The target is endoribonuclease YbeY from the Parcubacteria group.

Target sequence, possibly one domain of the protein: MKILYATHNVFLSSTLKNNLVVPKNFKKLPFDKIKNGILGKKYELSIVLVGKDRIKNLNKIYRQKEVATDILSFPLSKENGEIFINPQVAKIKAKKFEFTYENYLLFLVIHGLFHLKGMKHGSLMEKQEKKYLKNFS

Starting nanobody, numbered sequentially along the chain: QVQLVESGGGLVQAGGSLRLSCAASGSISNIYRMGWYRQAPGKQRELVATIFIFGTTAYADSVKGRFTISRDNAKNTVYLQMNSLKPEDTAVYYCRHRALTSGKGYDYWGQGTQVTVSS

Computed backbone of the complex, before any changes:
């Protein structure tokens, strides 16, 4: 596993063999600013990039859904959580939803953070996601 | 309440070896990640090694090639084999388990075990 970004409270790592799957701009995102705005400065965030088979297995075991998804969020406590992102599925979905790949990955991070916060899908969450996506895209 | 208990710490001379073990006092279901952290006096707690349920491992740069994380699939037990120990490895070592059951997450920490490496 390779560490791509690390600060005191934000950790980005990859289990992927080929880092060319991930855009250069993704590694340079202001993860601390985005996380601090949504979850607070004390929140410990881990983001792990995983392949299609691993995220499908995690989804099967922990969500009882045998499909490869683009993101899974694991809220561990009030002040820490872990997000798994599958860049391969994310790239396909970015095209489907008419995002650039880079903006879709940013959206997934923002979306995952609101899920870690415990926010439910609805107009409030969508408004907040749109605000953060606009501010950091 | 499940508790994690570390063992295998102690005093060792530089160049020596120790093996840490971490066991749960009860059953923890749906563990997806295990790890070891350490904290030296006056320093922040840092990751030493981690292992995912799918077998992927990561190590802090300061311990790569000297330390090995492993797990016992039958016992939900995680180990840290520490070889070629240095005085800089002196710290309290903490075990950590992460689990997810029915959409609720659990983050378990042990109480720590002292490792002291003398020159």
């Amino acid at each position: 596993m390779k560490i791509l970004y690390a600060t005191h409270n934000v950790f980005l790592s990859s289990t992927l063999k080929n880092n060319l799957v991930v855009p250069k701009n993704f590694k340079k995102l202001p993860f601390d600013k985005i996380k601090n705005g949504i979850l607070g400065k004390k929140y410990e965030l881990s983001i792990v990039l995983v392949g299609k088979d691993r995220i499908k297995n995690l989804n099967k075991i922990y969500r009882q859904k045998e499909v490869a998804t683009d993101i899974l969020s694991f809220p561990l406590s009030k002040e820490n959580g872990e997000i798994f992102i599958n860049p391969q599925v994310a790239k396909i979905k970015a095209k489907k939803f008419e995002f650039t790949y880079e903006n879709y990955l940013l959206f997934l991070v923002i979306h995952g953070l609101f899920h870690l916060k415990g926010m439910k899908h609805g107009s409030l969450m969508e408004k907040q996601e749109k605000k953060y996506l606009k501010n950091f895209s | 309440q499940v508790q994690l208990v570390e063992s295998g710490g102690g005093l060792v001379q530089a160049g020596g070896s120790l093996r840490l073990s971490c066991a749960a006092s009860g059953s923890i279901s749906n563990i997806y990640r295990m790890g070891w952290y350490r904290q030296a006096p006056g320093k922040q707690r840092e990751l030493v090694a981690t292992i995912f349920i799918f077998g992927t491992t990561a190590y802090a740069d300061s311990v790569k090639g000297r330390f090995t994380i492993s797990r016992d699939n039958a016992k939900n037990t995680v180990y840290l084999q520490m070889n070629s120990l240095k005085p800089e490895d002196t710290a309290v070592y903490y075990c950590r388990h992460r689990a997810l059951t029915s959409g609720k997450g659990y983050d378990y920490w042990g109480q720590g075990t002292q490792v002291t490496v003398s020159s």

All structures and binding outcomes here come from computation, and none has been measured.

## Trial 1: Y32R

The change Y32R, in the binder's CDR1, makes predicted binding much weaker. Tyr32 lies against the target's Tyr62, Phe74, Leu76, Glu82 and Phe84 and hydrogen-bonds to Glu82. With arginine, no reliable complex is predicted. Arginine could in principle pair with the glutamate, but it probably suits the surrounding nonpolar side chains poorly. The starting nanobody remains the best design so far.

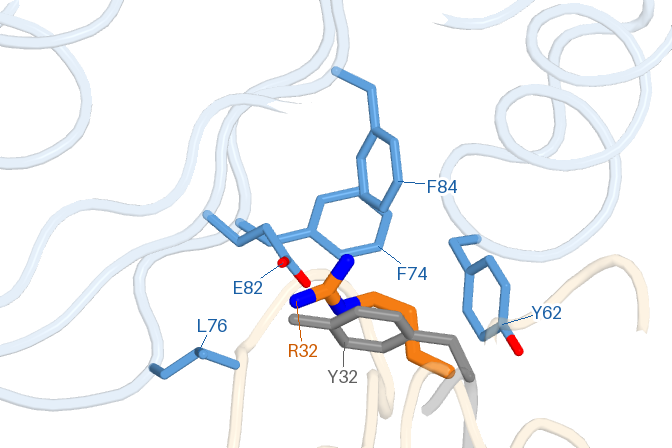
Y32R laid onto the earlier pose near target Tyr62, Phe74, Leu76, Glu82 and Phe84, with the old side chain gray, the new one orange and target residues blue. Each close-up shows one of several predicted models, with close polar atoms joined by dashes; a bond that most other predictions lack is treated as absent in the text.

## Trial 2: T56S and S102Y

With T56S in CDR2 and S102Y in CDR3, the nanobody is predicted to bind better. Ser56 keeps threonine's contacts with target Met1 and Thr15 and its hydrogen bond to Arg54. Ser102 has no consistent partner, whereas the larger Tyr102 reaches target Arg63 and Gln64.

Nearby, the binder's backbone trades a hydrogen bond between Gly105 and target Pro75 for one between Gly103 and target Tyr62. The added tyrosine surface is a plausible source of the gain, although neither change is tested alone. Both are carried forward.

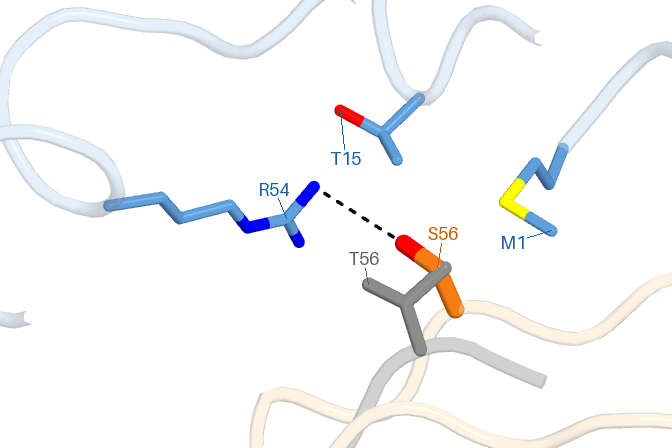
T56S with target Met1, Thr15 and Arg54.

## Trial 3: T57A

T57A, in CDR2, is computed to be favorable. Both threonine and alanine hydrogen-bond to target Met1 backbone to backbone, which needs no particular side chain. Elsewhere, binder Phe52 gains contact with target Thr15, and binder Arg98 forms a salt bridge with target Glu44. Removing a branched side chain may let the loop settle more closely. The best design so far now carries T56S, T57A and S102Y.

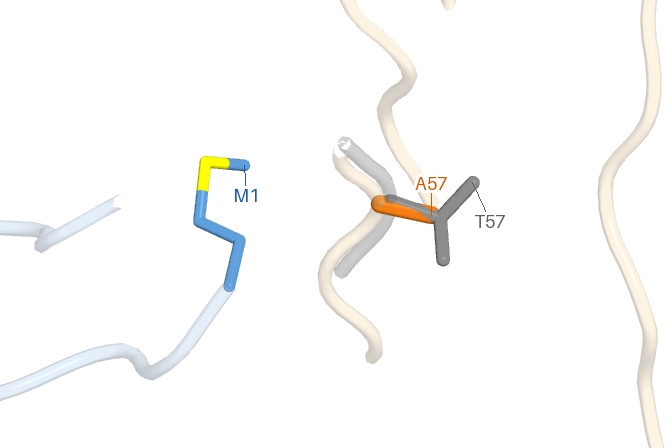
T57A with target Met1.

## Trial 4: T50I and G105T

Predicted binding is far weaker with T50I in CDR2 and G105T in CDR3. Binder Thr50 only grazes target Met1, and Gly105 sits at the fringe of target Tyr62, Pro75 and Leu76. The variant has no dependable docked structure. Either larger side chain might crowd the interface, but their effects cannot be separated. Neither is kept.

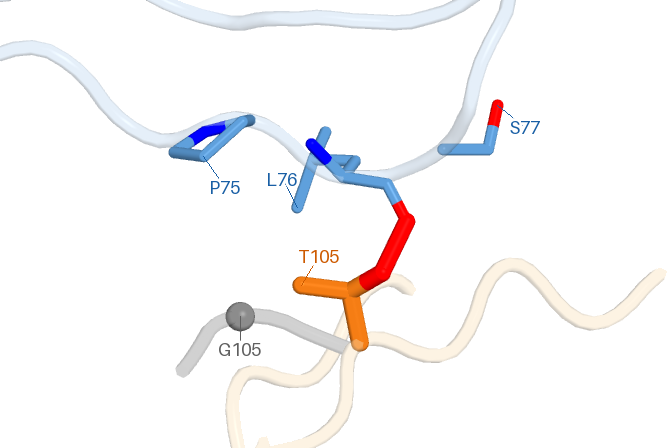
G105T with target Pro75, Leu76 and Ser77.

## Trial 5: Y32F and L100I

Combining Y32F with L100I in CDR3 is computed to be strongly unfavorable. Without the hydroxyl, binder Phe32 cannot hydrogen-bond to target Glu82, and its ring exchanges contacts with target Leu58 and Phe74 for Tyr62 and Leu76. Binder Ile100 meets target Tyr62 and Phe74, just as leucine does. The lost hydrogen bond is a likely cost, though isoleucine's different shape may contribute. Both changes are dropped.

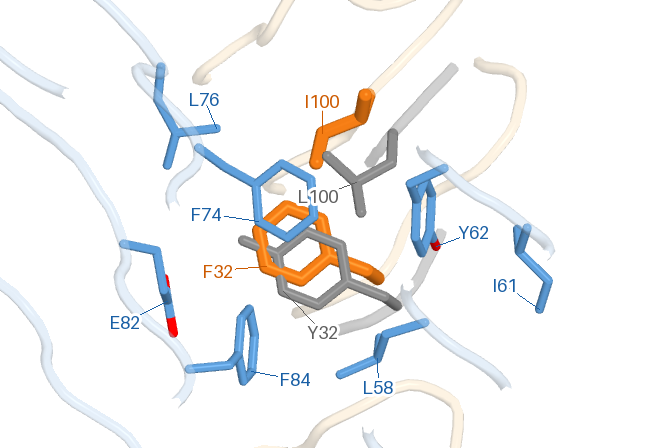
Y32F and L100I with target Leu58, Ile61, Tyr62, Phe74, Leu76, Glu82 and Phe84.

## Trial 6: R33E

The CDR1 variant R33E is predicted to bind much worse. Binder Arg33 forms a salt bridge with target Glu82 and a hydrogen bond to Ser46. With glutamate there, the model cannot place the nanobody with confidence. Reversing the charge presumably turns attraction to Glu82 into repulsion, and Arg33 stays.

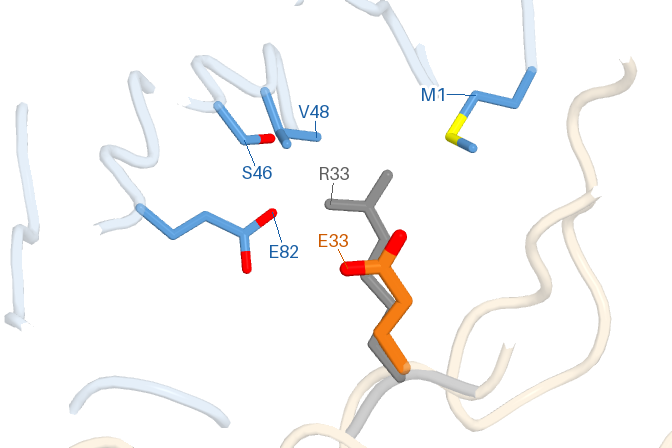
R33E laid onto the earlier pose near target Met1, Ser46, Val48 and Glu82.

## Trial 7: S56Y and K104L

Together, S56Y and the CDR3 change K104L greatly weaken predicted binding. Binder Ser56 fits against target Met1 and Thr15 while hydrogen-bonding to Arg54, and Lys104 only brushes target Tyr62. No convincing complex emerges for the variant. A site that accepts serine and threonine may be too tight for tyrosine, but K104L could also be responsible. The pair is discarded.

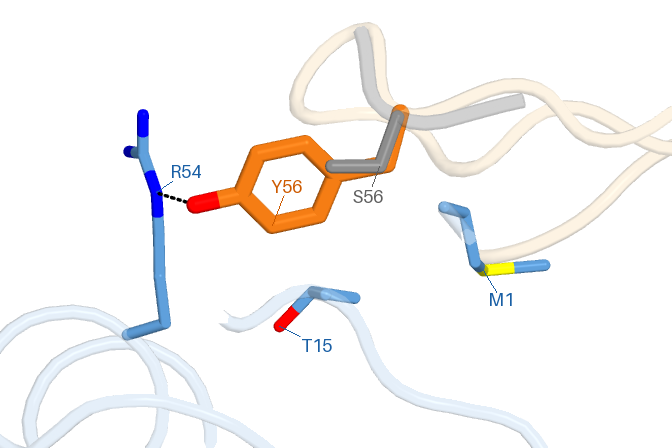
S56Y with target Met1, Thr15 and Arg54.

## Trial 8: R33S

R33S also leaves predicted binding far weaker. Binder Arg33's links to target Ser46 and Glu82 give way to an uncertain binding position. Serine introduces no negative charge, so repulsion alone cannot explain both this trial and R33E. The site appears to need arginine's reach, its positive charge or both, so arginine is retained.

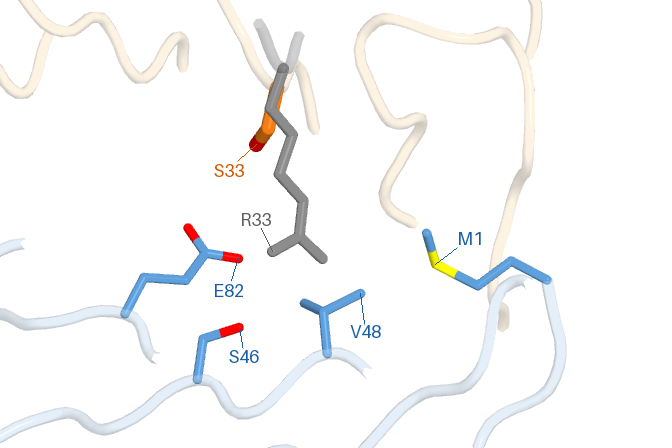
R33S with target Met1, Ser46, Val48 and Glu82.

## Trial 9: L100Y

With L100Y, the nanobody is predicted to bind worse. Tyr100 keeps leucine's contacts with target Tyr62 and Phe74 and adds Arg63. However, the binder's CDR1 contacts shift toward target Tyr62, as Asn30 leaves target Ile61 and Tyr32 leaves target Leu58. The larger ring may gain its own contact by disturbing its neighbors. Leu100 stays.

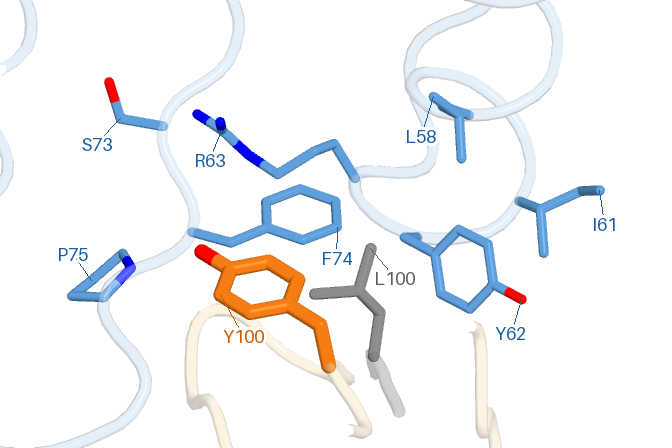
L100Y with target Leu58, Ile61, Tyr62, Arg63, Ser73, Phe74 and Pro75.

## Trial 10: Y106G

Y106G, in CDR3, is computed to be highly unfavorable. Tyrosine and glycine alike make only glancing contact with target Leu76, so direct contact does not explain the result. Farther away, the binder loses contacts with target Met1, Leu58 and Ile61. Tyr106 may support the shape of its loop, which glycine would make more flexible. The change is not kept.

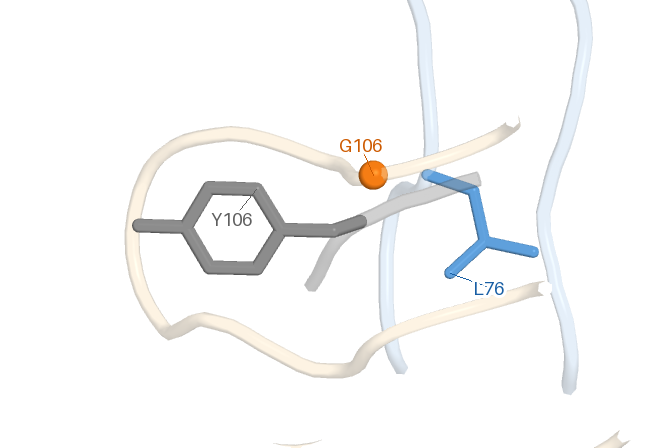
Y106G with target Leu76.

## Trial 11: Y32H and L100D

The nanobody carrying Y32H and L100D is predicted to bind far worse. Binder Tyr32 and Leu100 both rest on target Phe74, in a largely nonpolar patch, and the variant yields no trustworthy pose. Histidine is smaller and more polar than tyrosine, while burying aspartate's charge is generally costly. Either could account for the loss, and both are set aside.

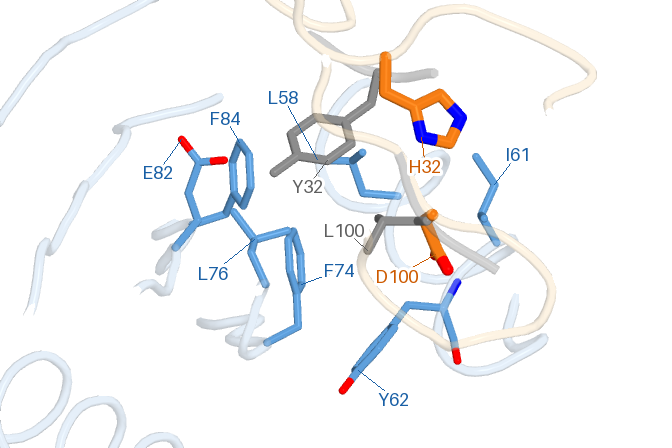
Y32H and L100D laid onto the earlier pose near target Leu58, Ile61, Tyr62, Phe74, Leu76, Glu82 and Phe84.

## Trial 12: T50R and K104L

Pairing T50R with K104L makes predicted binding much weaker. Binder Thr50 and Lys104 make only slight contact with target Met1 and Tyr62, respectively, yet the variant cannot be docked reliably. Both replacements tried at position 50 are larger than threonine, which suggests limited room. Neither is tested alone, however, and K104L also appears in trial 7. The best design so far is unchanged.

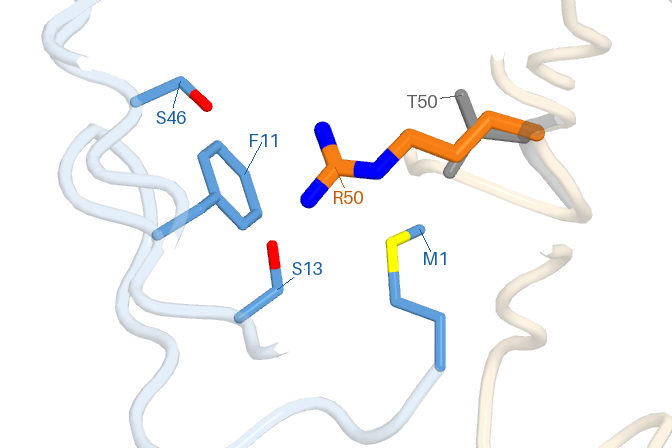
T50R laid onto the earlier pose near target Met1, Phe11, Ser13 and Ser46.

## Trial 13: A58F and G103T

A58F in CDR2 and G103T in CDR3 are jointly computed to be very unfavorable. Binder Ala58 nestles against target Met1 and Ile3, and Gly103 makes a backbone hydrogen bond with target Tyr62. The variant's placement is unresolved. Phenylalanine may overfill alanine's space, or threonine may restrict the loop's backbone. Neither is adopted.

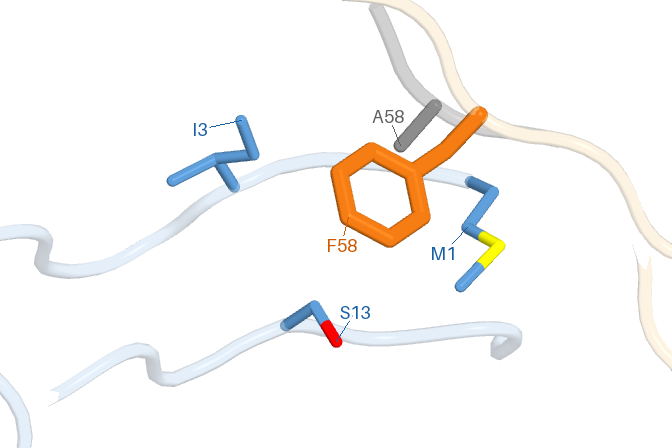
A58F with target Met1, Ile3 and Ser13.

## Trial 14: G103I

G103I alone is predicted to bind much worse. Ile103 loses glycine's backbone hydrogen bond with target Tyr62 and finds no lasting contact in return. Binder Tyr32 also loses contact with target Leu58 and Phe74. Glycine allows backbone angles that are difficult for branched residues such as isoleucine and threonine, which could explain this trial and the previous one. Gly103 remains.

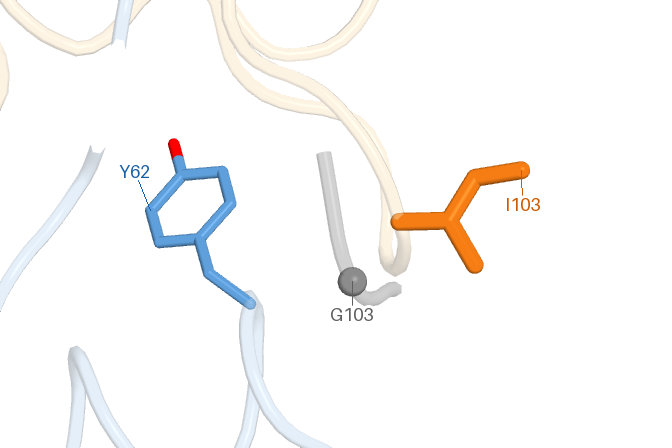
G103I with target Tyr62.

## Trial 15: D107F

Predicted binding is far weaker with D107F, in CDR3. Binder Asp107 only skims target Leu76 and Asn80, whereas phenylalanine lies against both. Meanwhile, the binder loses contacts with target Thr15, Leu58 and Ile61, and its Tyr32 picks up target Tyr62 and Leu76. Added bulk at this edge may push the nanobody into a poorer fit overall. The change is dropped.

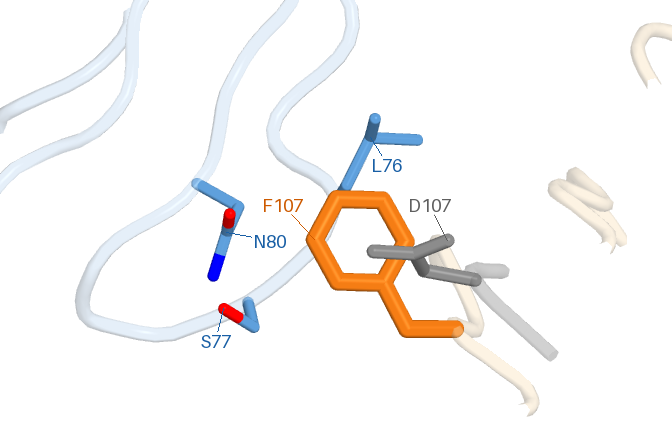
D107F with target Leu76, Ser77 and Asn80.

## Trial 16: R33N and R98F

R33N combined with the CDR3 change R98F is computed to be strongly unfavorable. Binder Arg33 pairs with target Glu82, while Arg98 forms salt bridges with target Glu44 and Glu82 and lies against Leu76. The neutral replacements cannot form these bridges, and no credible complex is predicted. Since replacing Arg33 alone already causes large losses, Arg98's share is unknown. Both arginines stay.

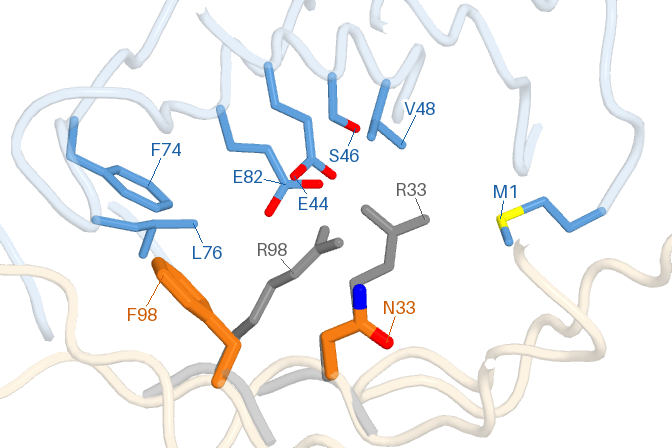
R33N and R98F laid onto the earlier pose near target Met1, Glu44, Ser46, Val48, Phe74, Leu76 and Glu82.

## Trial 17: Y32P and A57L

With Y32P and A57L, the nanobody is predicted to bind far worse. Binder Tyr32 normally spans target Leu58, Phe74, Glu82 and Phe84, and Ala57 holds target Met1 through its backbone. The variant has no well-defined pose. Proline removes the aromatic ring and hydroxyl and constrains the loop, while leucine adds bulk where trimming was favorable. Either may be the cause, and neither is kept.

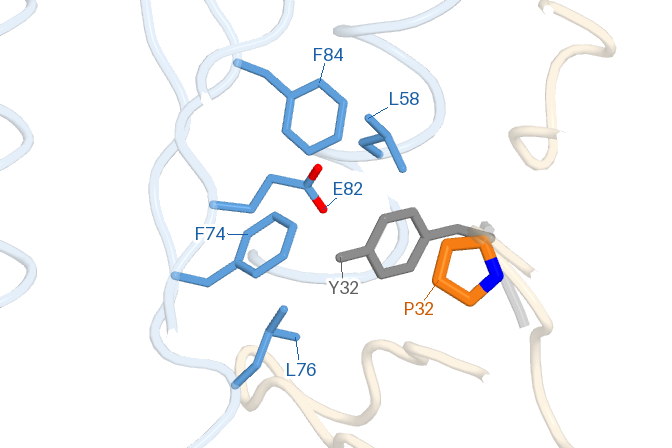
Y32P laid onto the earlier pose near target Leu58, Phe74, Leu76, Glu82 and Phe84.

## Trial 18: Y32R

Y32R, now made in the best design so far, again leaves predicted binding much weaker. Binder Tyr32 contacts target Leu58, Phe74 and Phe84 and hydrogen-bonds to Glu82, but arginine once more gives no reliable complex. The improvements elsewhere apparently cannot compensate for losing this tyrosine, so it stays.

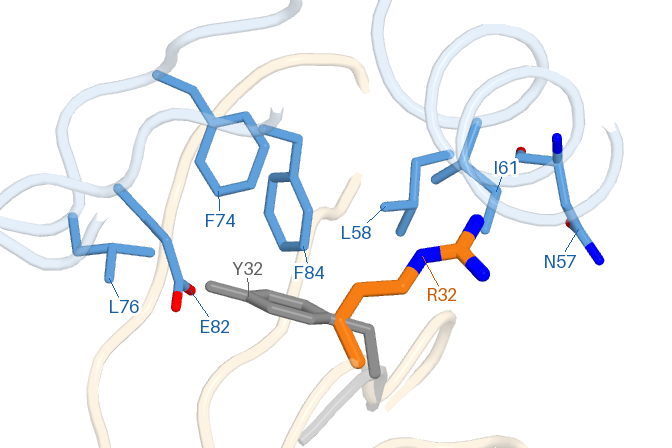
Y32R laid onto the earlier pose near target Asn57, Leu58, Ile61, Phe74, Leu76, Glu82 and Phe84.

## What the predictions favor

The best design overall comes from trial 3 and carries T56S, T57A and S102Y. Its interface is modelled with confidence, and it is predicted to bind far better than the starting nanobody.

Final sequence: QVQLVESGGGLVQAGGSLRLSCAASGSISNIYRMGWYRQAPGKQRELVATIFIFGSAAYADSVKGRFTISRDNAKNTVYLQMNSLKPEDTAVYYCRHRALTYGKGYDYWGQGTQVTVSS

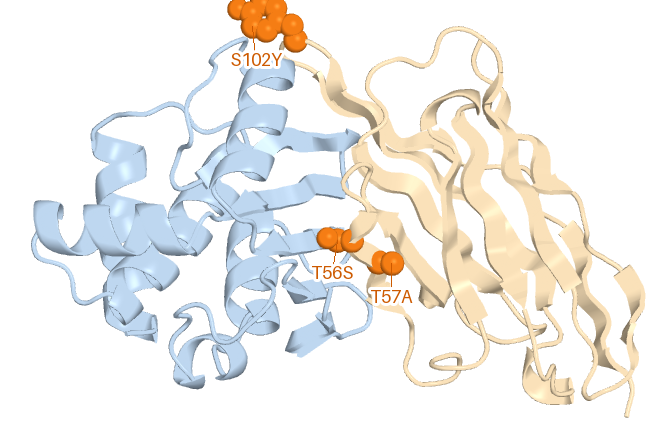
The final complex, with the target pale blue, the binder pale orange and the side chains that differ from the start as orange spheres.

The predictions favor a binder that serves both the target's nonpolar patch and its neighboring glutamates. Position 32 calls for tyrosine, whose ring meets target Leu58, Phe74 and Phe84 while its hydroxyl reaches Glu82. Position 33 calls for arginine, also facing Glu82. Binder Arg96 and Arg98 extend the charge pairing to target Glu44, although neither is tested alone.

In CDR2, the favored design has small residues at positions 56 to 58, beside target Met1, with a hydroxyl at 56 for target Arg54. The binder's untested Phe52 and Phe54 supply aromatic packing. In CDR3, it has leucine at 100 against target Tyr62 and Phe74, tyrosine at 102 beside target Arg63 and Gln64, and glycine at 103 for the backbone bond to target Tyr62.

The predictions argue against replacing the binder's Tyr32 or Arg33, putting a branched residue at 103, removing the side chain of Tyr106, or adding aromatic bulk at 100 or 107, even where it brings new contacts.